# Mutating a nanobody against a Pseudomonas helix-turn-helix protein

A tyrosine stands out on one helix of this site, an aromatic ring with a polar tip among smaller aliphatic neighbours. It belongs to the target, AraC family regulatory helix-turn-helix protein 38 from an unclassified Pseudomonas, and the sequence here may be just one domain. The binder is a 115-residue nanobody. Every structure and outcome below is a computed prediction about the interface, with nothing measured.

Target sequence: MKLLFDELDLAPLHAMQLPEPNHPRLVQACRLLIESPHLELLKCALLLAVNPKTLRRWFIDDTGMTFGKWRRQAGLQLALEYLARGDSVLDVALATGYANHSAFSAMFCTRLCVSPLEFVMARRR

Starting nanobody: QVQLQESGGGLVQAGGSLRLSCAVSGITVSKSFEYWYRQAPGKQRELVAIIKNPDLIGYADSAKGRFTISRDNTKNTVYLQMDNLKPEDTAVYYCNAGSGFLEYWGQGTQVTVSS

Predicted structure:
């Protein structure tokens, strides 16, 4: 069980591969998003003292991914950490901005090829 | 429980100054993002300022040069110094704290700037 979960953890990380930025301010933005996915484009732009239009463009040009998509994928990584520490699927769904368990589970399955419940059960012995 | 309590609002003449305080309990301000928002009558709530740490501070255009956000980590308190106040600054000011996916709101404090 633990060995399968460890390999499954690696597989989800590969499936969620986030393009790494080269631009120094974009690196800073990405670190903020990994730590706090609640940050929207305007908040990041204000913190980095850049125009929101410029930050949006930098994300696309440097990573090939929109700010919003990058943020959502970073949020999924944080959700995995919450689930792994034992938070309920419903609590994680609500915390990540989903209206209900089903909407969160559909997104989770699409990205990770397992349900949140399967993920949680795989970590239990 | 996380609680945020604003204080320091009131009535002030145009050109005057006010210092708002936000006492935070239940989370550590040095490990979270702190925000000031405001909402004028009939308008949507708007972001005024953000602080993550002393080197990472942001201001909306309406606040630049006049407002200063700061925090005292030993008192777990966030401040907004507002100088050269204008009637357009009249609003309810809200403190907000965010960490991870979660954000917490204060109840707000009224600021009224008379001409």
């Amino acid at each position: 069980m633990k060995l399968l979960f460890d390999e499954l953890d690696l597989a989800p990380l590969h499936a969620m591969q986030l393009p790494e930025p080269n631009h120094p301010r974009l690196v800073q933005a990405c670190r903020l998003l990994i730590e706090s996915p609640h940050l929207e484009l305007l908040k990041c732009a204000l913190l980095l003292a850049v125009n929101p239009k410029t930050l949006r463009r930098w994300f696309i040009d440097d990573t090939g991914m929109t700010f919003g998509k990058w943020r959502r994928q970073a949020g999924l990584q944080l959700a995995l950490e919450y689930l792994a520490r034992g938070d309920s699927v419903l609590d994680v769904a609500l915390a990540t901005g989903y209206a209900n368990h089903s909407a969160f589970s559909a997104m989770f399955c699409t990205r990770l090829c397992v349900s949140p419940l399967e993920f949680v059960m795989a970590r239990r012995r | 429980q996380v609680q945020l309590q604003e204080s320091g609002g009131g009535l002030v003449q145009a050109g005057g100054s006010l210092r708002l305080s936000c006492a935070v309990s239940g989370i550590t301000v040095s490990k979270s993002f702190e925000y000031w928002y405001r909402q004028a009558p009939g308008k949507q709530r708007e972001l005024v300022a953000i602080i993550k740490n002393p080197d990472l501070i942001g201001y909306a255009d309406s606040a630049k040069g006049r407002f200063t956000i700061s925090r005292d980590n030993t008192k777990n308190t966030v401040y907004l110094q507002m100088d050269n106040l204008k009637p357009e600054d009249t609003a309810v000011y809200y403190c907000n704290a965010g960490s991870g996916f979660l954000e917490y709101w204060g109840q707000g404090t009224q600021v009224t700037v008379s001409s």

Numbering runs sequentially along each chain, without an antibody scheme. At the start, binder F101 in CDR3 rests against that tyrosine, target Y82, and against P37, G75, L78, A79, A95 and T96. Binder F33 in CDR1 lies by the target's S36–L39 loop, while K52 in CDR2 forms a salt bridge with target E35.

All mutations are in the binder. Each candidate is built on, and compared with, the incumbent, the best design so far.

## Candidate 1: Y35Q and F101L

Y35Q in CDR1 and F101L in CDR3 are together predicted to improve binding. Binder Y35 hydrogen-bonds to target H38, whereas Q35 bonds to K43, a natural partner for its amide oxygen. L101 keeps most of the phenylalanine's hydrophobic contacts, gives up target P37, and adds backbone hydrogen bonds to H38 and Y82. Binder G100 also gains a backbone bond to target E35, though F33 loses some packing.

The smaller leucine may let CDR3 settle more closely, but the credit cannot be divided. Both mutations enter the incumbent.

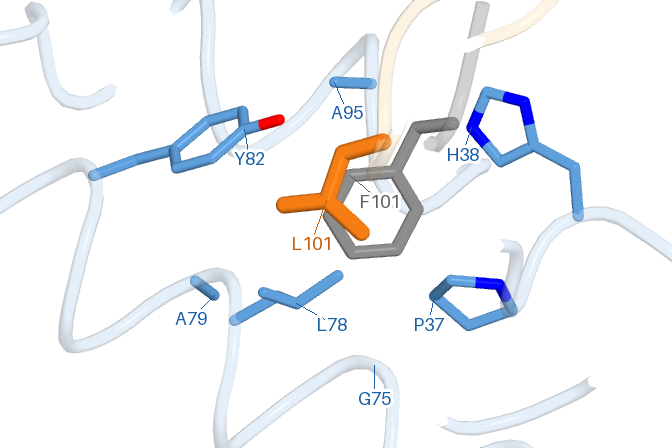
F101L among target P37, H38, L78, Y82 and A95, with the old side chain gray, the new one orange and target residues blue. The close-ups each come from a single predicted structure, whose polar contacts are dashed; the text goes by what most predictions agree on, which may be fewer bonds.

## Candidate 2: F33L and L101I

Pairing F33L in CDR1 with L101I in CDR3 is predicted to impair binding. Binder F33 packs against target S36 and L39, which the shorter leucine only grazes. I101 picks up target P37 but loses G75, A79 and the backbone bond to Y82. Either loss could matter, and the incumbent stays.

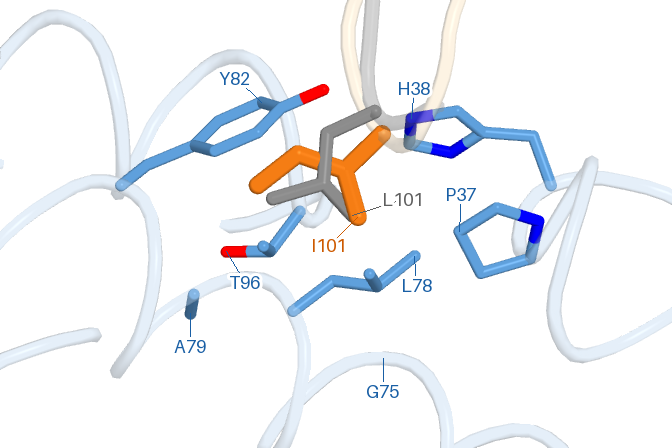
L101I beside target P37, H38, L78, A79 and Y82.

## Candidate 3: G58V and Y59I

With G58V and Y59I in CDR2, the prediction is sharply impaired binding. The original residues only brush the target, both at L46 and the glycine also at L47. The candidate has no reliable docked arrangement, so its contacts cannot be read. A branched side chain may not fit where glycine sits. Neither mutation is kept.

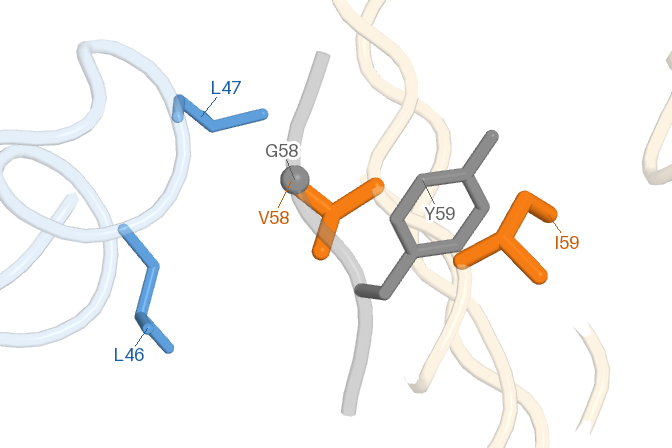
G58V and Y59I near target L46 and L47.

## Candidate 4: L102F

L102F, in CDR3, is predicted to improve binding. In the incumbent, the leucine packs against target Y82 alone. Phenylalanine keeps that contact and extends to D91 and A95, so a broad, flat ring seems to cover this surface better. As the only mutation, it earns the credit and is carried forward.

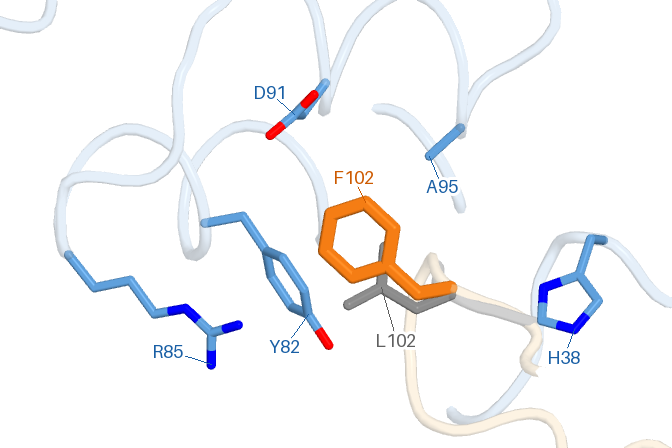
L102F beside target Y82, R85, D91 and A95.

## Candidate 5: G58T and Y59T

Placing threonines in CDR2, G58T and Y59T, is predicted to impair binding severely. T58 turns a glancing contact into a hydrogen bond with the backbone of target L46, while T59 has no lasting contact. Elsewhere, binder K52 loses target L47, and L101 trades G75 for P37.

These small shifts hardly explain so large a drop, but a new hydrogen bond clearly does not guarantee a gain. The incumbent stands.

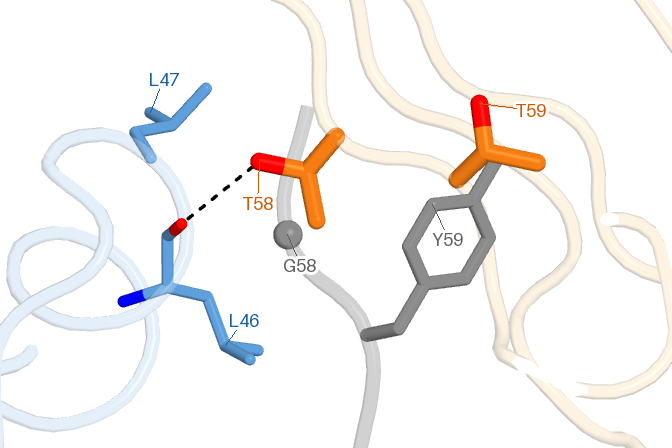
G58T and Y59T near target L46 and L47.

## Candidate 6: L101R

For L101R in CDR3, predicted binding is heavily impaired. The leucine sits among target G75, L78, A79, Y82 and T96, and with arginine no dependable pose emerges. A long, charged side chain probably cannot be buried in this mostly nonpolar pocket. Leucine remains.

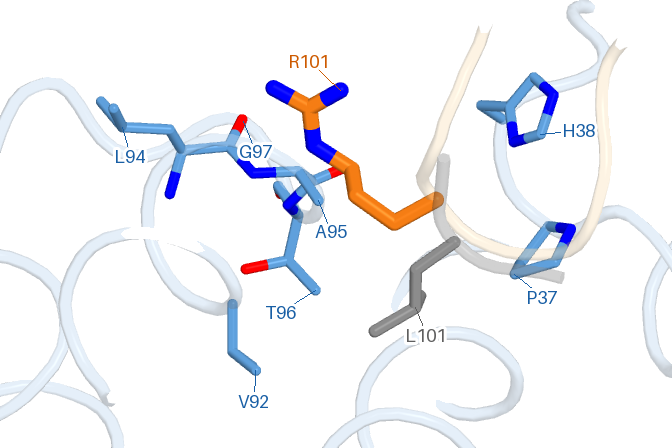
L101R laid onto the earlier design's pose, with target P37, H38, V92, A95 and T96.

## Candidate 7: L101V and F102L

Shrinking both CDR3 residues, through L101V and F102L, is predicted to impair binding greatly. The pose moves. V101 leaves the pocket by target L78 and Y82 for H38, L94 and G97. L102 gives up the ring's contacts with Y82, D91 and A95 and merely skims L94. The smaller pair may be too little to anchor the loop, and it is dropped.

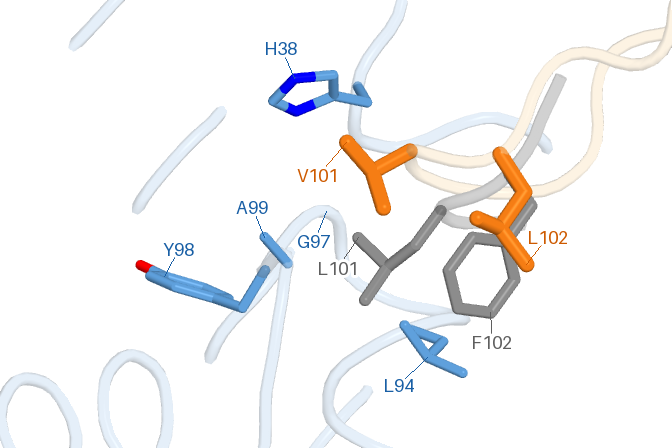
L101V and F102L, with the old binder laid onto the candidate's pose, near target H38, L94 and G97.

## Candidate 8: F33M and Y59T

F33M in CDR1 plus Y59T in CDR2 leaves predicted binding about the same. Methionine, long and nonpolar, covers target S36 and L39 as phenylalanine does, and T59 grazes L46 like the tyrosine. Binder Q35 loses its packing against target K43.

Since Y59T appears tolerable here, G58T becomes the likelier cause of candidate 5's drop. The incumbent is unchanged.

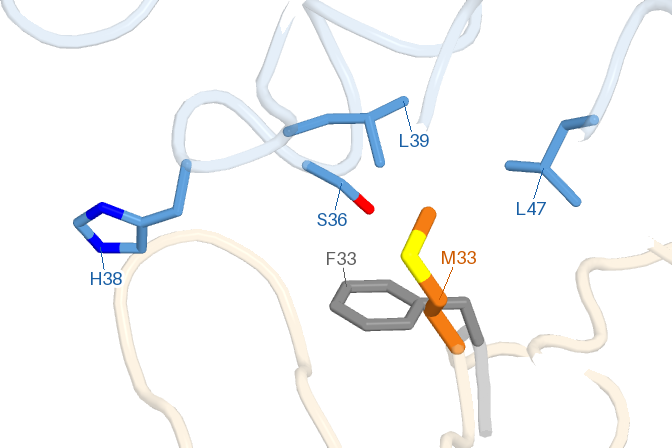
F33M beside target S36, H38, L39 and L47.

## Candidate 9: F33T and G98S

The combination of F33T in CDR1 and G98S in CDR3 is predicted to impair binding. T33 replaces packing against target S36 and L39 with a hydrogen bond to S36. Neither glycine nor serine at binder position 98 holds a contact, and binder E103 loses target H38. A small polar group is probably a poor exchange for the nonpolar surface at 33, though the mutations are not separated. Both are set aside.

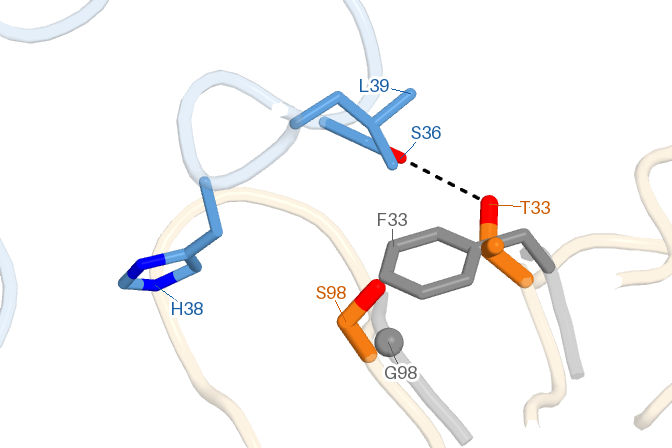
F33T and G98S near target S36, H38 and L39.

## Candidate 10: Y59L

Y59L in CDR2 makes no appreciable difference to predicted binding. Tyrosine and leucine alike barely reach target L46, which suggests that this position contributes little. The incumbent keeps its tyrosine.

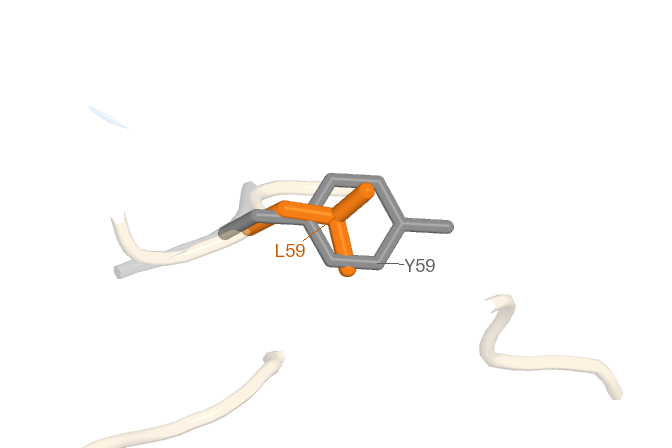
Y59L, with no target residue near enough to draw.

## Candidate 11: L101F and F102I

Moving the CDR3 ring back one place, with L101F and F102I, is predicted to impair binding markedly. F101 adds target P37 and A95 to the leucine's contacts but loses Y82. I102 keeps only A95, letting go of Y82 and D91. Neither residue now packs against the target tyrosine, a plausible reason for the drop. The pair is discarded.

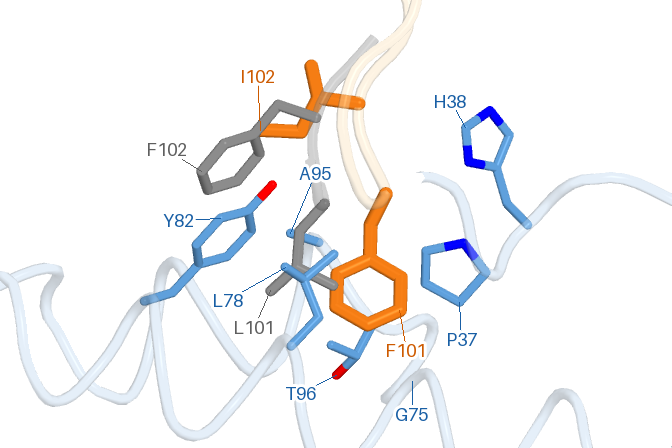
L101F and F102I among target P37, L78, Y82, A95 and T96.

## Candidate 12: I57W

After I57W in CDR2, predicted binding is essentially unchanged. Despite its size, tryptophan only brushes target L46 and L47, as isoleucine does. The added bulk finds nothing more to pack against and is not adopted.

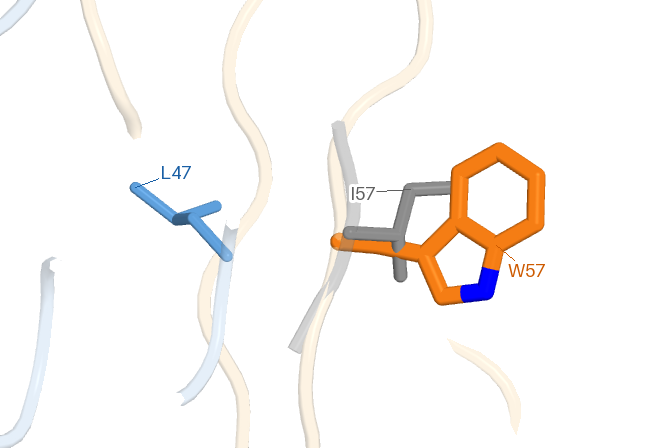
I57W near target L47.

## Candidate 13: I57L and G98L

Two leucines, I57L in CDR2 and G98L in CDR3, are predicted to improve binding. L57 stays at the fringe of target L46 and L47. Binder G98 has no stable contact, whereas L98 packs against target H38 and L39. Binder F33 also gains target L32, E35 and L47, while K52 loses L32 and L47.

The contacts point to L98, which may fill a gap beside the target loop, although this pair does not isolate it. Both join the incumbent.

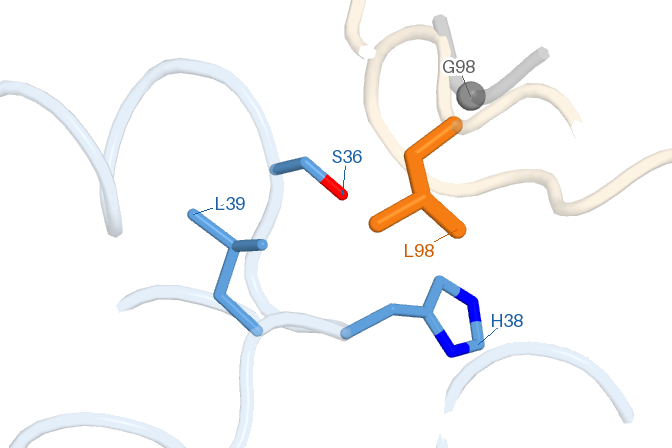
G98L beside target S36, H38 and L39.

## Candidate 14: Q35Y and L101F

Restoring the starting residues, with Q35Y in CDR1 and L101F in CDR3, is predicted to impair binding by a wide margin. Y35 packs against target K43 but lacks glutamine's hydrogen bond to it. F101 gains target P37, H38 and G75, yet loses V92 and the backbone bonds to H38 and Y82. Binder G100 loses its bond to target E35, and F102 its contact with D91.

This largely reverses candidate 1, suggesting that the extra bulk does not repay the lost hydrogen bonds. Q35 and L101 stay.

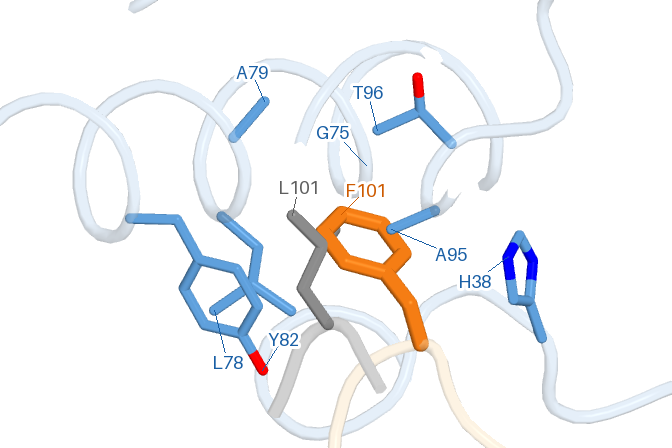
L101F among target H38, G75, L78, Y82 and A95.

## Candidate 15: K52R and F102Y

K52R in CDR2, made with F102Y in CDR3, is predicted to improve binding. Arginine preserves the salt bridge to target E35. Tyrosine keeps the ring against target Y82, D91 and A95, and adds a hydrogen bond to D87, presumably through its hydroxyl. Binder L56 loses target L32.

Gaining a polar bond while retaining the ring's packing is an attractive explanation, but arginine may contribute too. This becomes the incumbent.

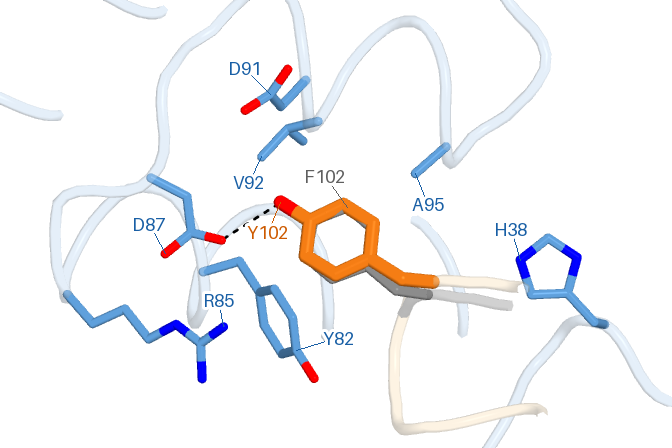
F102Y beside target Y82, R85, D87, D91 and A95.

## Candidate 16: L98N

On its own, L98N in CDR3 is predicted to impair binding. Leucine packs against target H38 and L39, while the polar asparagine only skims S36 and H38. Binder F33 also loses target L32, E35 and L47, the very contacts it gained in candidate 13. L98 therefore seems both to touch the target and to support F33, and it is retained.

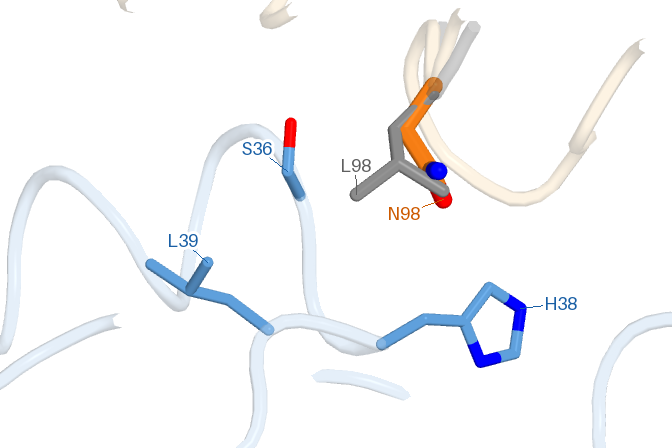
L98N near target S36, H38 and L39.

## Candidate 17: L101F and Y102V

The CDR3 mutations L101F and Y102V are predicted to impair binding steeply. F101 gains target P37, H38 and G75 but loses A79, V92 and the backbone hydrogen bonds. V102 keeps none of the tyrosine's contacts, and binder L98 slips from target H38 and L39 to S36. As in candidate 11, a ring at 101 does not appear to replace one at 102. The incumbent holds.

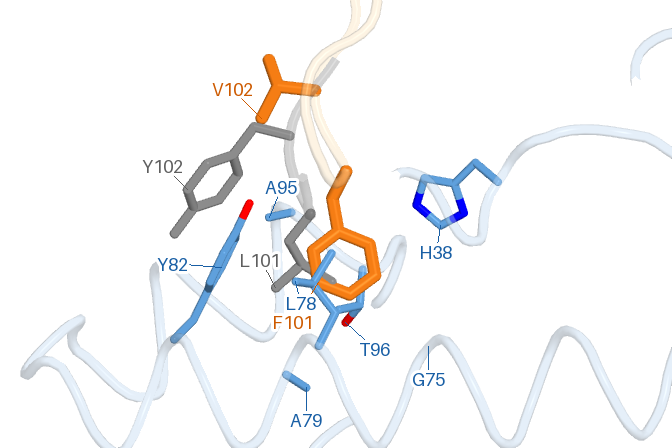
L101F and Y102V among target H38, L78, Y82, A95 and T96.

## Candidate 18: G58S and Y102W

When G58S in CDR2 accompanies Y102W in CDR3, predicted binding is strongly impaired. Serine packs against target L46, which glycine only brushes. Tryptophan keeps target Y82 and A95 but loses D91 and the hydrogen bond to D87. Binder L101 loses V92 and its backbone bond to Y82, and L98 loses L39.

The larger ring may unsettle CDR3, but every replacement of G58 has also come with a large drop, so the cause is ambiguous. Neither is kept.

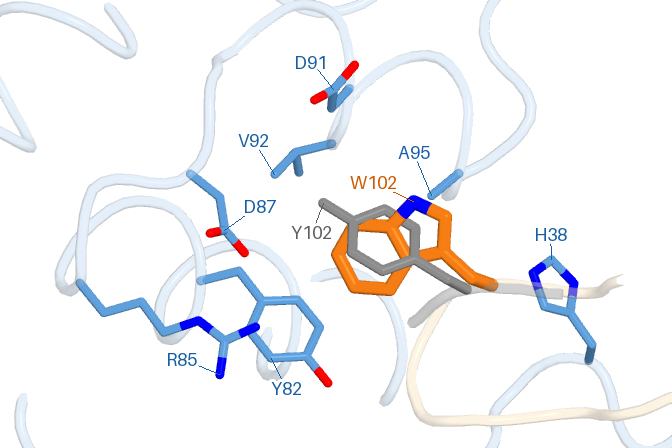
Y102W beside target Y82, D87, D91, V92 and A95.

## Candidate 19: L101I

L101I alone, in CDR3, leaves predicted binding roughly level. Isoleucine loses target A79 and the backbone bond to Y82, but keeps the bond to H38 and packs against L78, Y82, V92, A95 and T96. The pocket seems to accept either isomer, and the bond to Y82 looks dispensable. That points to F33L as the cost in candidate 2, although the background differs. The incumbent keeps leucine.

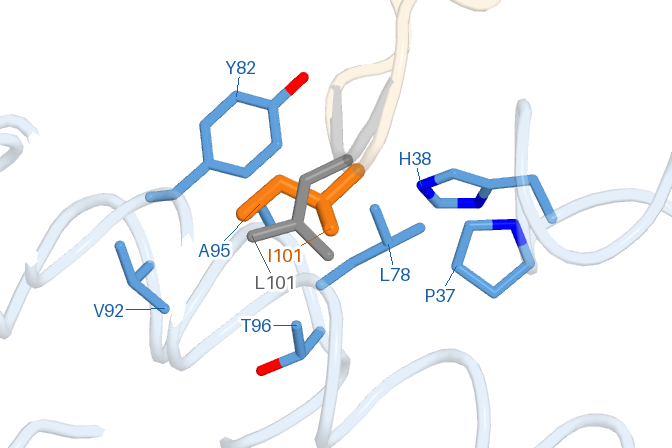
L101I among target H38, L78, Y82, V92 and A95.

## The resulting design

The best design overall is candidate 15, which differs from the start by Y35Q, K52R, I57L, G98L, F101L and L102Y. It is predicted to bind far better than the starting nanobody, with a confidently modelled interface.

Final nanobody: QVQLQESGGGLVQAGGSLRLSCAVSGITVSKSFEQWYRQAPGKQRELVAIIRNPDLLGYADSAKGRFTISRDNTKNTVYLQMDNLKPEDTAVYYCNALSGLYEYWGQGTQVTVSS

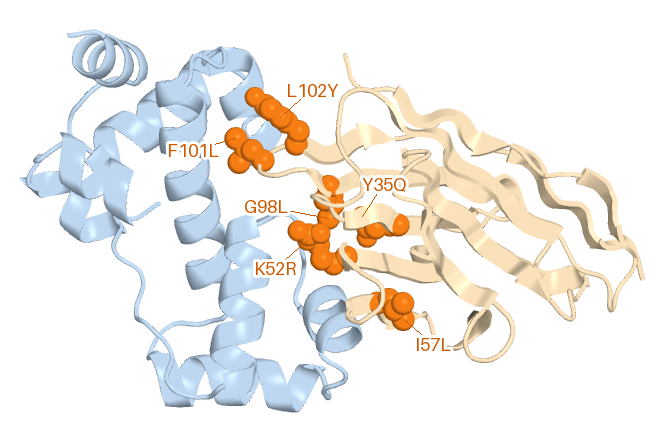
The whole final complex, with the target pale blue, the binder pale orange and side chains that differ from the start as orange spheres.

## What this target wants from a binder

The predictions favor an interface centred on CDR3. Binder position 101 suits leucine or isoleucine, set among target L78, Y82, V92, A95 and T96, with its backbone bonded to H38. Position 102 suits phenylalanine or tyrosine across target Y82, D91 and A95, and tyrosine also reaches D87. Position 98 favors leucine against target H38 and L39.

Around this core, the favored designs have a long or aromatic nonpolar residue at binder 33, by target S36 and L39. Glutamine at 35 and framework Y37 hydrogen-bond to target K43, and a positive charge at 52 meets target E35. Binder positions 57 and 59 appear tolerant and offer little.

The predictions disfavor arginine at 101 and asparagine at 98. Other warnings come only from paired mutations: phenylalanine or valine at 101, aliphatic residues or tryptophan at 102, leucine or threonine at 33, and replacing G58. Overall, they favor hydrogen bonds that add to close nonpolar packing over those that take its place.